# Side chains at the interface of a minibinder and an anti-sigma-factor antagonist

A glutamine, polar between a leucine and an isoleucine, stands out on one helix of the anti-sigma-factor antagonist from Magnetococcus. That helix and the helices and loops around it formed the site examined here with a 91-residue minibinder.

Target sequence: MFELHVEGSSARLQLTGDLTIQQAAELKESCVQAVQSGDSLVLNLSGVTRIDLAGLQILCAMHRALVDEGKSLTLQGEIPKPFKETVHIAGFQGCLSADQTRLWK

Starting binder: SYYEIFSKYPGLGFVFNEALLDVSGEGTIESILKALKEKVENDPELKKQIKKAGIKSVEEFVEIKKKKLEDRERENPKAIKIIVEAFQLFN

Folding the sequences together gives this model.
């Protein structure tokens, strides 16, 4: 379940359940809307139960888009263990430095 | 396993995402692998890291990534196109 709430120039995207290859189209659509909805985005991943590399790549693309438009991303809530494990397997922790692709911490 | 490799050589994971930015035309496994191979072949440091990771050649590295992409496409036939479109659309 993907919920986007917009208040003024701020957007909040709540993601719950699975962010796997099976949700890729729905997840991409929600991320596009989130990028277009404000100057700052708060992303809450605490309800995510599964994520795979496809889900992570779509979130990474959203973050790069926010940075390219001079917009901010803030992660809110506890980061799920499956998310941290997928980041590690993908090698994203080296790519998730402060430059352009940091999605957590 | 790739778990240990990407802990030591995170650039080998990240170059895949950089390749997605260079894909032109349709988002296919072949187009992604072409972009990936070109980026790796033109980066002496990544080629060194591939060999240090125990991967025999750039061709073997690309084949490993091809197999992962084929598994994703088998699970969801539209997934590769969606991922490439996300990177192209936001760029």
């Amino acid at each position: 379940m993907f919920e986007l709430h917009v208040e003024g120039s701020s957007a909040r995207l709540q993601l719950t359940g699975d962010l796997t290859i099976q949700q890729a189209a729905e997840l991409k659509e929600s991320c596009v809307q989130a990028v277009q909805s404000g100057d700052s985005l708060v992303l809450n991943l605490s309800g995510v139960t599964r994520i795979d590399l496809a889900g992570l790549q779509i979130l990474c693309a959203m973050h790069r888009a926010l940075v390219d438009e001079g917009k901010s991303l803030t992660l809110q809530g506890e980061i799920p263990k499956p998310f941290k494990e997928t980041v590690h397997i993908a090698g994203f922790q080296g790519c998730l430095s402060a430059d352009q692709t940091r999605l957590w911490k | 396993s790739y778990y240990e490799i990407f802990s030591k050589y995170p650039g080998l994971g990240f170059v895949f995402n950089e390749a997605l930015l260079d894909v032109s035309g349709e988002g296919t496994i072949e187009s992604i692998l072409k972009a990936l191979k070109e980026k790796v072949e033109n980066d002496p440091e990544l080629k060194k890291q591939i060999k240090k990771a125990g991967i025999k050649s750039v061709e073997e590295f690309v084949e490993i990534k091809k197999k992962k992409l084929e598994d994703r496409e088998r699970e969801n036939p539209k997934a590769i196109k969606i991922i490439v479109e996300a990177f192209q659309l936001f760029n």

All structures and effects on binding described here came from a predictive model, and none was tested at the bench. Each design introduced its substitutions into the running best and was compared with it. Substitutions always refer to the binder.

## The target's Q57 and the loop at G91

The first design carried R72Q, in the binder's fifth helix. The arginine had no assignable contacts, because the starting binder could not be placed reliably on the target. The substitution was expected to help, and the design became the running best. Q72 lay against the target's I21 and formed a hydrogen bond with its Q57. A shorter, neutral amide probably suited this partly nonpolar spot better than a long, charged side chain.

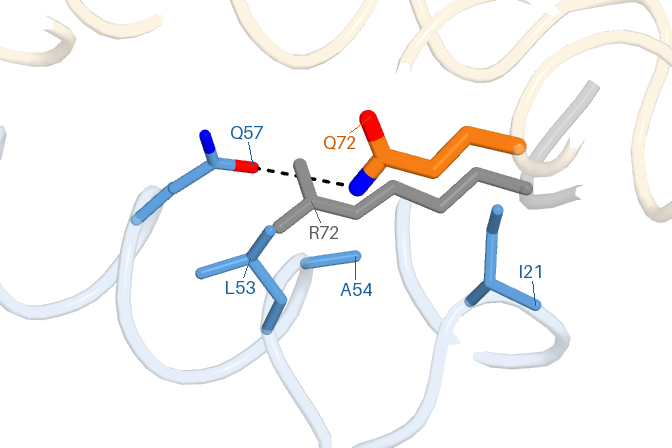
R72Q beside the target's I21, L53, A54 and Q57, with the old side chain in gray, the new one in orange and target residues in blue. Only one of the repeated predictions is pictured each time, with dashes for its possible hydrogen bonds; only those that persist from model to model count as bonds in the text.

F14Q replaced a phenylalanine in the second helix that only grazed the target's C60 and G91. It was expected to hurt and was dropped. The binder no longer had a dependable placement, suggesting that the ring supported the interface or the binder's own fold more than its light contacts implied.

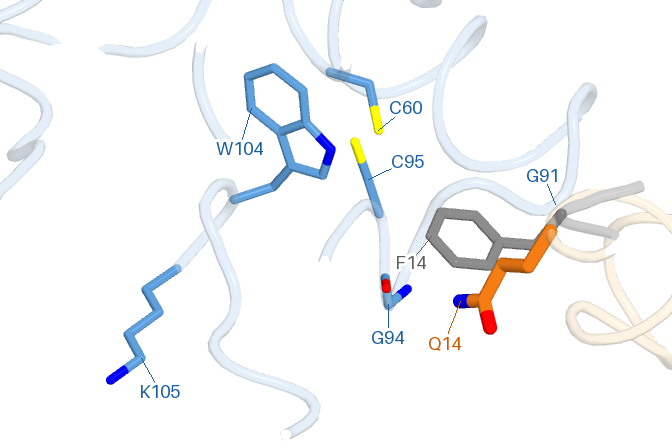
F14Q near the target's C60, G91, G94 and C95.

## The hydrophobic patch at I58 and the margins of the site

In the sixth helix, A86M changed an alanine that just reached the target's K28 and A61. This design was expected to help binding and took over as the running best. The methionine settled against the target's K28, V32, I58, A61 and M62, apparently filling a hydrophobic hollow between two helices. The binder's L89 gained contact with V32, while its F90 drew away from C31, A61 and M62.

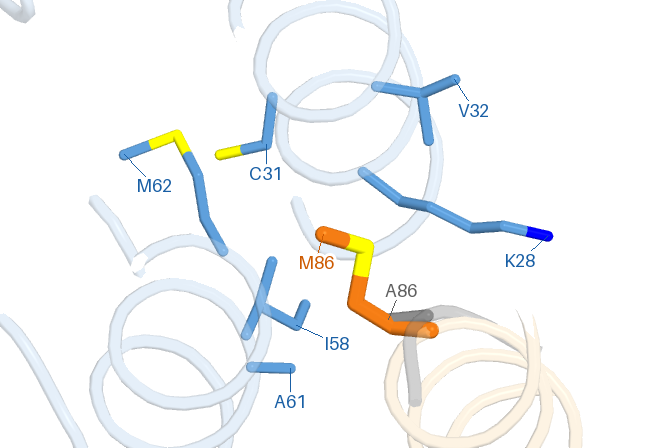
A86M among the target's K28, C31, V32, I58, A61 and M62.

K68A shortened a fifth-helix lysine that rested on the target's L53. Little change in binding was expected, and the lysine stayed. The alanine made no lasting contact with the target, while the binder's F14 gained one with C60. The lysine's contact therefore seemed dispensable.

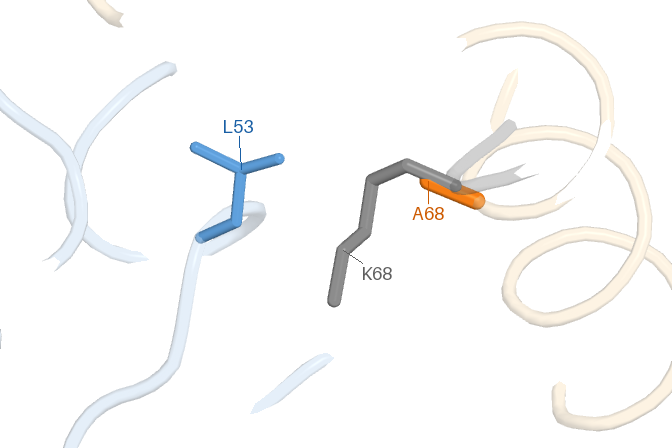
K68A next to the target's L53.

Y3F removed the hydroxyl from a first-helix tyrosine lying against the target's I89. The expected effect was neutral, so the running best stood. Phenylalanine kept the same contact, implying that the hydroxyl added little.

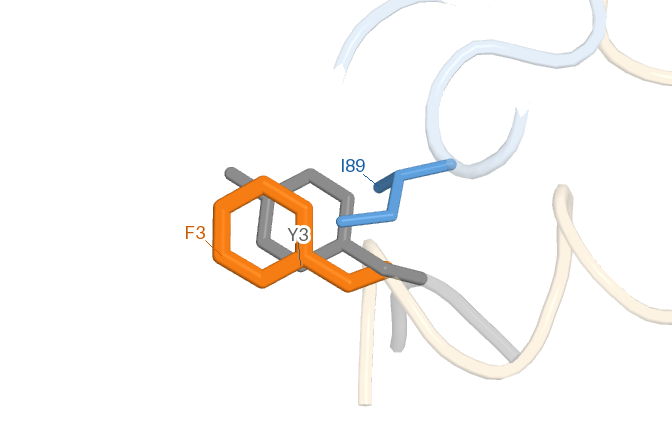
Y3F beside the target's I89.

## The helix face from A54 to R64

L20F put an aromatic ring in place of a second-helix leucine that brushed the target's Q57. It was expected to help and was carried forward. The phenylalanine also touched Q57 only lightly, so the contacts did not explain the gain.

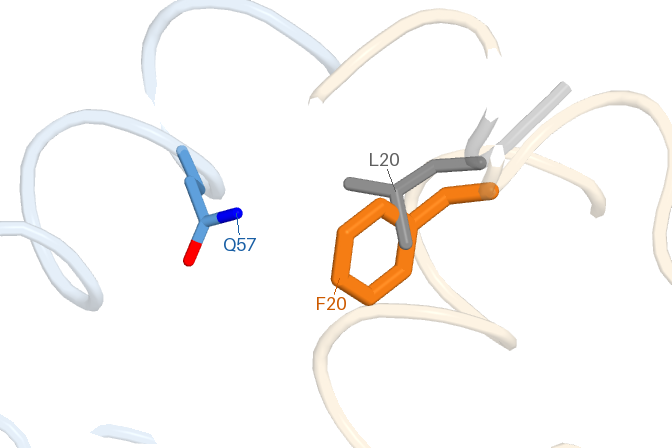
L20F near the target's Q57.

The next design combined F16I+F87W. The binder's F16 had skimmed the target's L53 and Q57, while its F87, in the sixth helix, lay on Q57 and A61. Together the substitutions were expected to help greatly, and both entered the running best. I16 kept just a faint contact with Q57. W87 spread over C60, A61 and R64 and hydrogen-bonded to the backbone of Q57, and the binder's F20 now rested more fully on Q57. Tryptophan offers a broad ring and an NH donor that phenylalanine lacks, a plausible source of the gain, although the two substitutions were not separated.

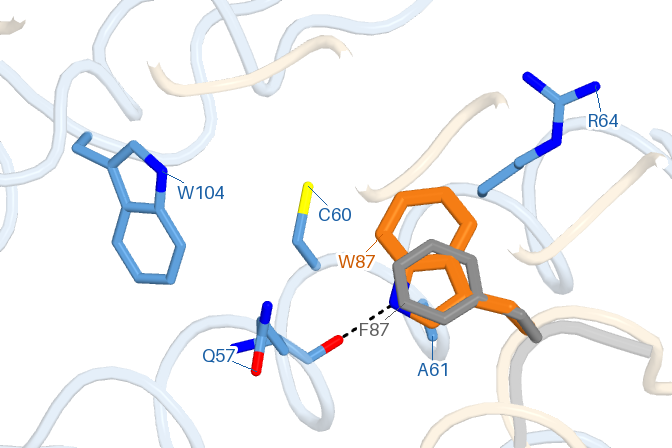
F87W with the target's Q57, C60, A61 and R64.

L21W enlarged a second-helix leucine that sat against the target's R64. This substitution was expected to hurt, and leucine was retained. The tryptophan still met R64, but the binder's W87 lost its hydrogen bond to the Q57 backbone, and its E75 moved away from the like charge of the target's D52. The extra bulk may have nudged the neighbouring side chains out of position.

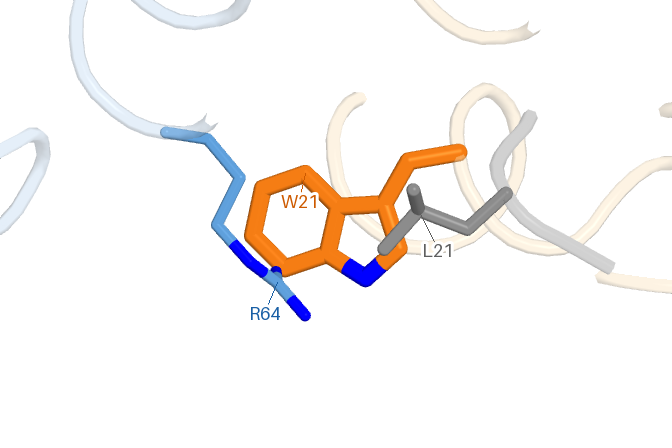
L21W against the target's R64.

I83P altered a sixth-helix isoleucine that covered the target's A54 and Q57. It was expected to hurt severely and was discarded. The model could no longer settle on a position for the binder. Proline has no backbone NH for helical hydrogen bonding, so it probably distorted the helix as well as removing a hydrophobic contact.

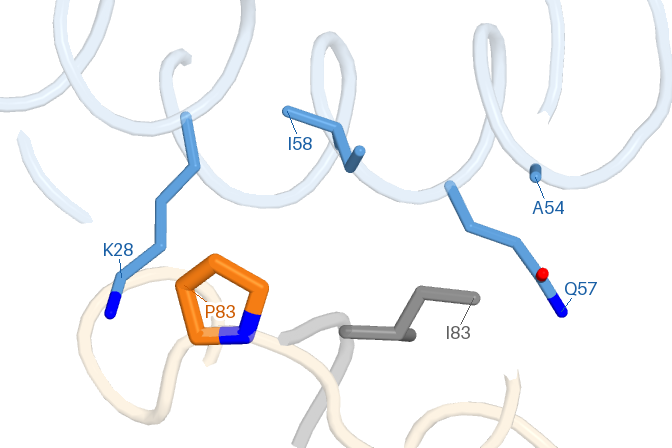
I83P, laid onto the earlier design's pose, with the target's K28, A54, Q57 and I58.

## The loop at I21 and the neighbouring helices

The binder's E75, in the fifth helix, touched the target's I21, made a backbone hydrogen bond with Q22 and lay near the similarly charged D52. E75N neutralised it. The change was expected neither to help nor to hurt and was not adopted. Asparagine preserved the I21 contact and the hydrogen bond without the charge pairing, suggesting that any repulsion had cost little.

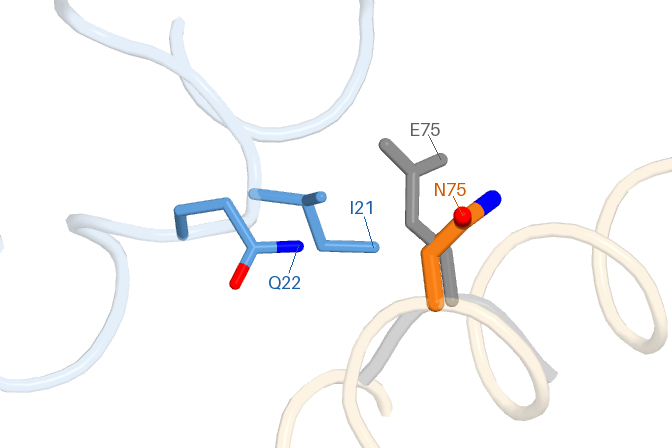
E75N beside the target's I21 and Q22.

F20Q+A79I changed the phenylalanine resting on the target's Q57 and a sixth-helix alanine against its I21. The pair was expected to hurt badly, and neither was kept. Q20 held no persistent contact, whereas I79 still met I21. The binder's E75 lost its bond to Q22, its L21 left R64, and its F14 exchanged F92 for G94. Its Y3 and S7 gained A90 and I89, respectively. Losing the ring or crowding I21 could each have shifted the binder in this way.

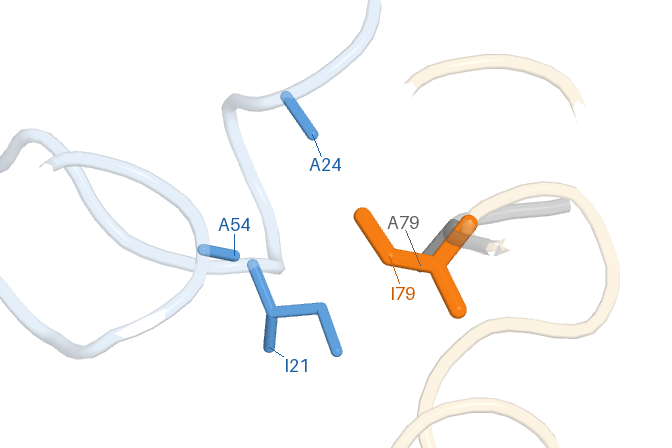
A79I with the target's I21, A24 and A54.

L21V+I82V trimmed the leucine against the target's R64 and a sixth-helix isoleucine spanning its A24, A25 and K28. This combination was expected to hurt considerably and was set aside. V82 kept the same partners, but V21 scarcely reached R64. The binder's N17 gained contact with L53 and hydrogen bonds with Q57 and A90, while its P10 left Q93 and its F90 left E69. The new bonds evidently did not compensate for what may have been looser packing, though neither valine could be blamed alone.

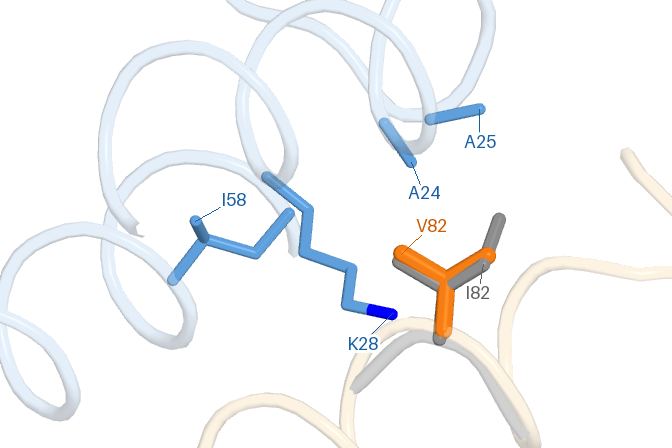
I82V with the target's A24, A25, K28 and I58.

W87I replaced the tryptophan that bonded to the target's Q57 backbone and covered C60, A61 and R64. The substitution was expected to hurt, so tryptophan remained. Isoleucine reached only A61. The binder's F20 and Q72 also lost their hold on Q57, while its F90 gained V32 and its E75 moved away from D52. This supported a role for the large ring and its donor in organising the contacts around Q57.

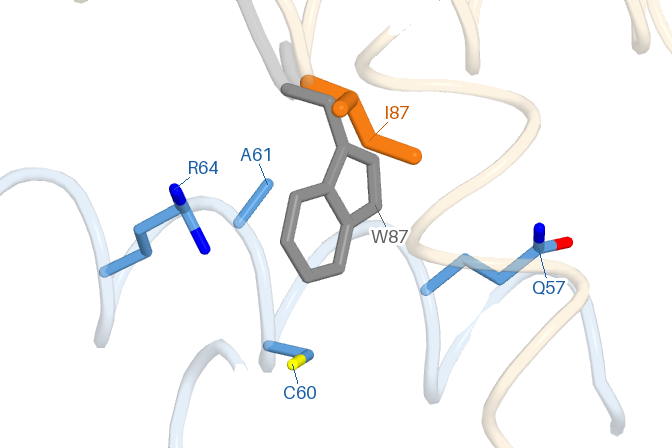
W87I with the target's Q57, C60, A61 and R64.

## From the H88–Q93 stretch back to I58

P10M changed a second-helix proline nestled against the target's G91 and Q93. It was expected to hurt a great deal and was not retained. No trustworthy arrangement of the complex emerged. The compact, rigid proline may have shaped the start of its helix and fitted the target loop in a way that flexible methionine could not.

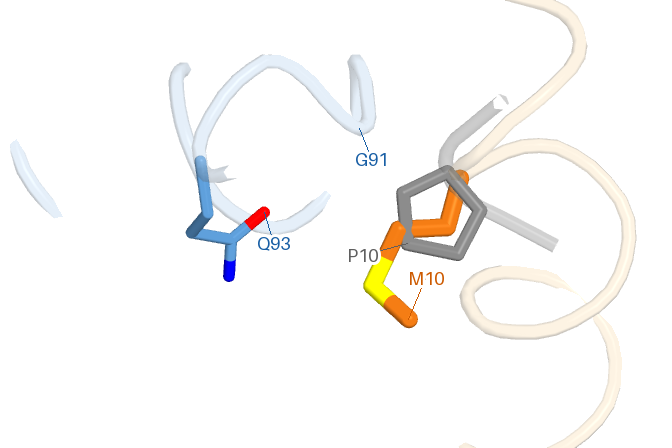
P10M near the target's G91 and Q93.

Y3A removed the whole ring from the tyrosine on the target's I89. Binding was expected to stay about the same, and the running best kept its tyrosine. Even alanine touched I89, which, together with Y3F, suggested that side-chain size mattered little here.

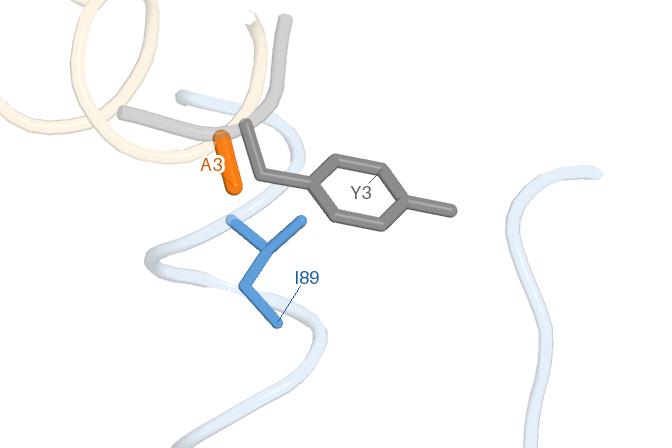
Y3A beside the target's I89.

F6L+S7K altered adjacent residues of the first helix. The phenylalanine had lightly touched the target's H88, I89, A90 and G91, and the serine had rested on H88. The design was expected to hurt binding substantially and was abandoned. L6 lay on A90, and K7 on H88 and I89. The binder's N17 gained Q57, but its P10, F20 and K68 lost G91, Q57 and L53, respectively. Either substitution might have changed how the helix sat and unsettled these more distant contacts.

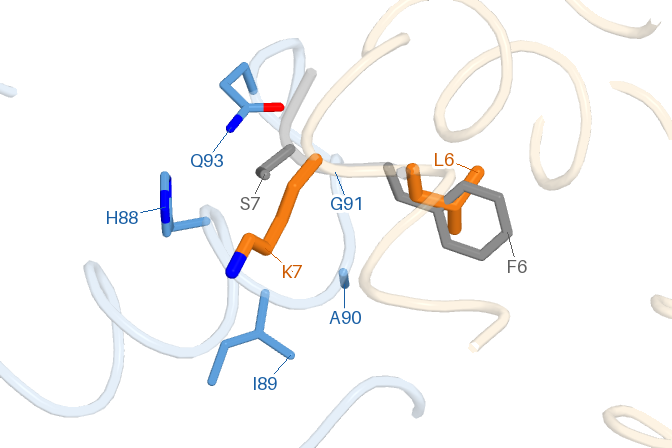
F6L+S7K with the target's H88, I89, A90, G91 and Q93.

M86V shortened the methionine that by then contacted the target's K28, C31, I58, A61 and M62. It was expected to hurt sharply, and methionine was kept. Valine reached only K28 and I58. The binder's F90 left E69 for V32, A61 and M62, while its F20 and L21 lost Q57 and R64. Like the original alanine, valine was probably too short to fill the hollow, and F90 seemed a poor replacement.

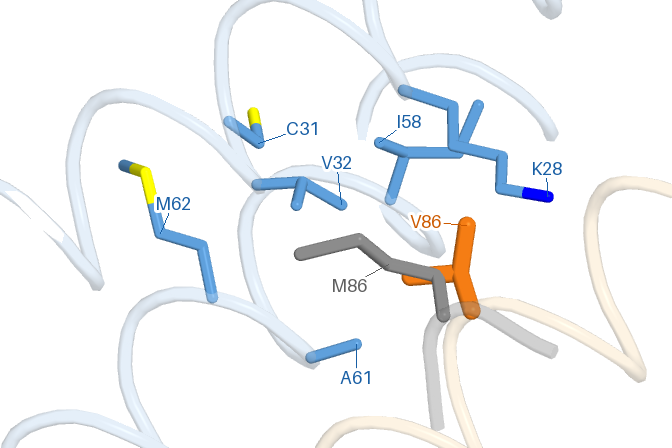
M86V among the target's K28, C31, V32, I58, A61 and M62.

## What the target wanted from a binder

The best design overall carried F16I+L20F+R72Q+A86M+F87W. It had a confidently modelled interface and was expected to bind far better than the starting binder.

Final binder: SYYEIFSKYPGLGFVINEAFLDVSGEGTIESILKALKEKVENDPELKKQIKKAGIKSVEEFVEIKKKKLEDQERENPKAIKIIVEMWQLFN

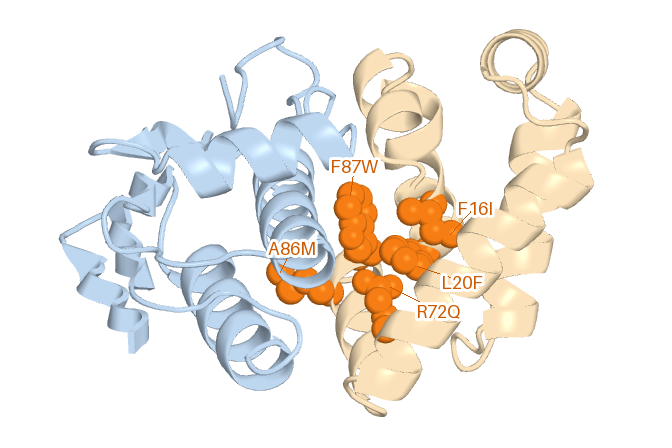
The final complex, with the target in pale blue, the binder in pale orange and side chains that differ from the start as orange spheres.

The predictions favoured an interface built on the binder's sixth helix. Position 86 called for a long, flexible hydrophobic side chain reaching the target's I58, A61 and M62, and position 87 for a broad ring able to hydrogen-bond to the Q57 backbone. Isoleucine at 83 covered A54 and Q57. Around Q57, the model also preferred a neutral amide at binder position 72 and phenylalanine at 20. Along the second helix it favoured keeping proline at 10, phenylalanine at 14 and a medium-sized leucine at 21. Positions 3, 68 and 75 tolerated the replacements tried.

The predictions argued against proline at 83, shorter side chains at 86 or 87, methionine at 10, glutamine at 14 and tryptophan at 21. They also disfavoured F20Q+A79I, L21V+I82V and F6L+S7K as pairs. Overall, they favoured well-fitted hydrophobic side chains in the target's hollows, with hydrogen bonds to both the side chain and the backbone of its Q57.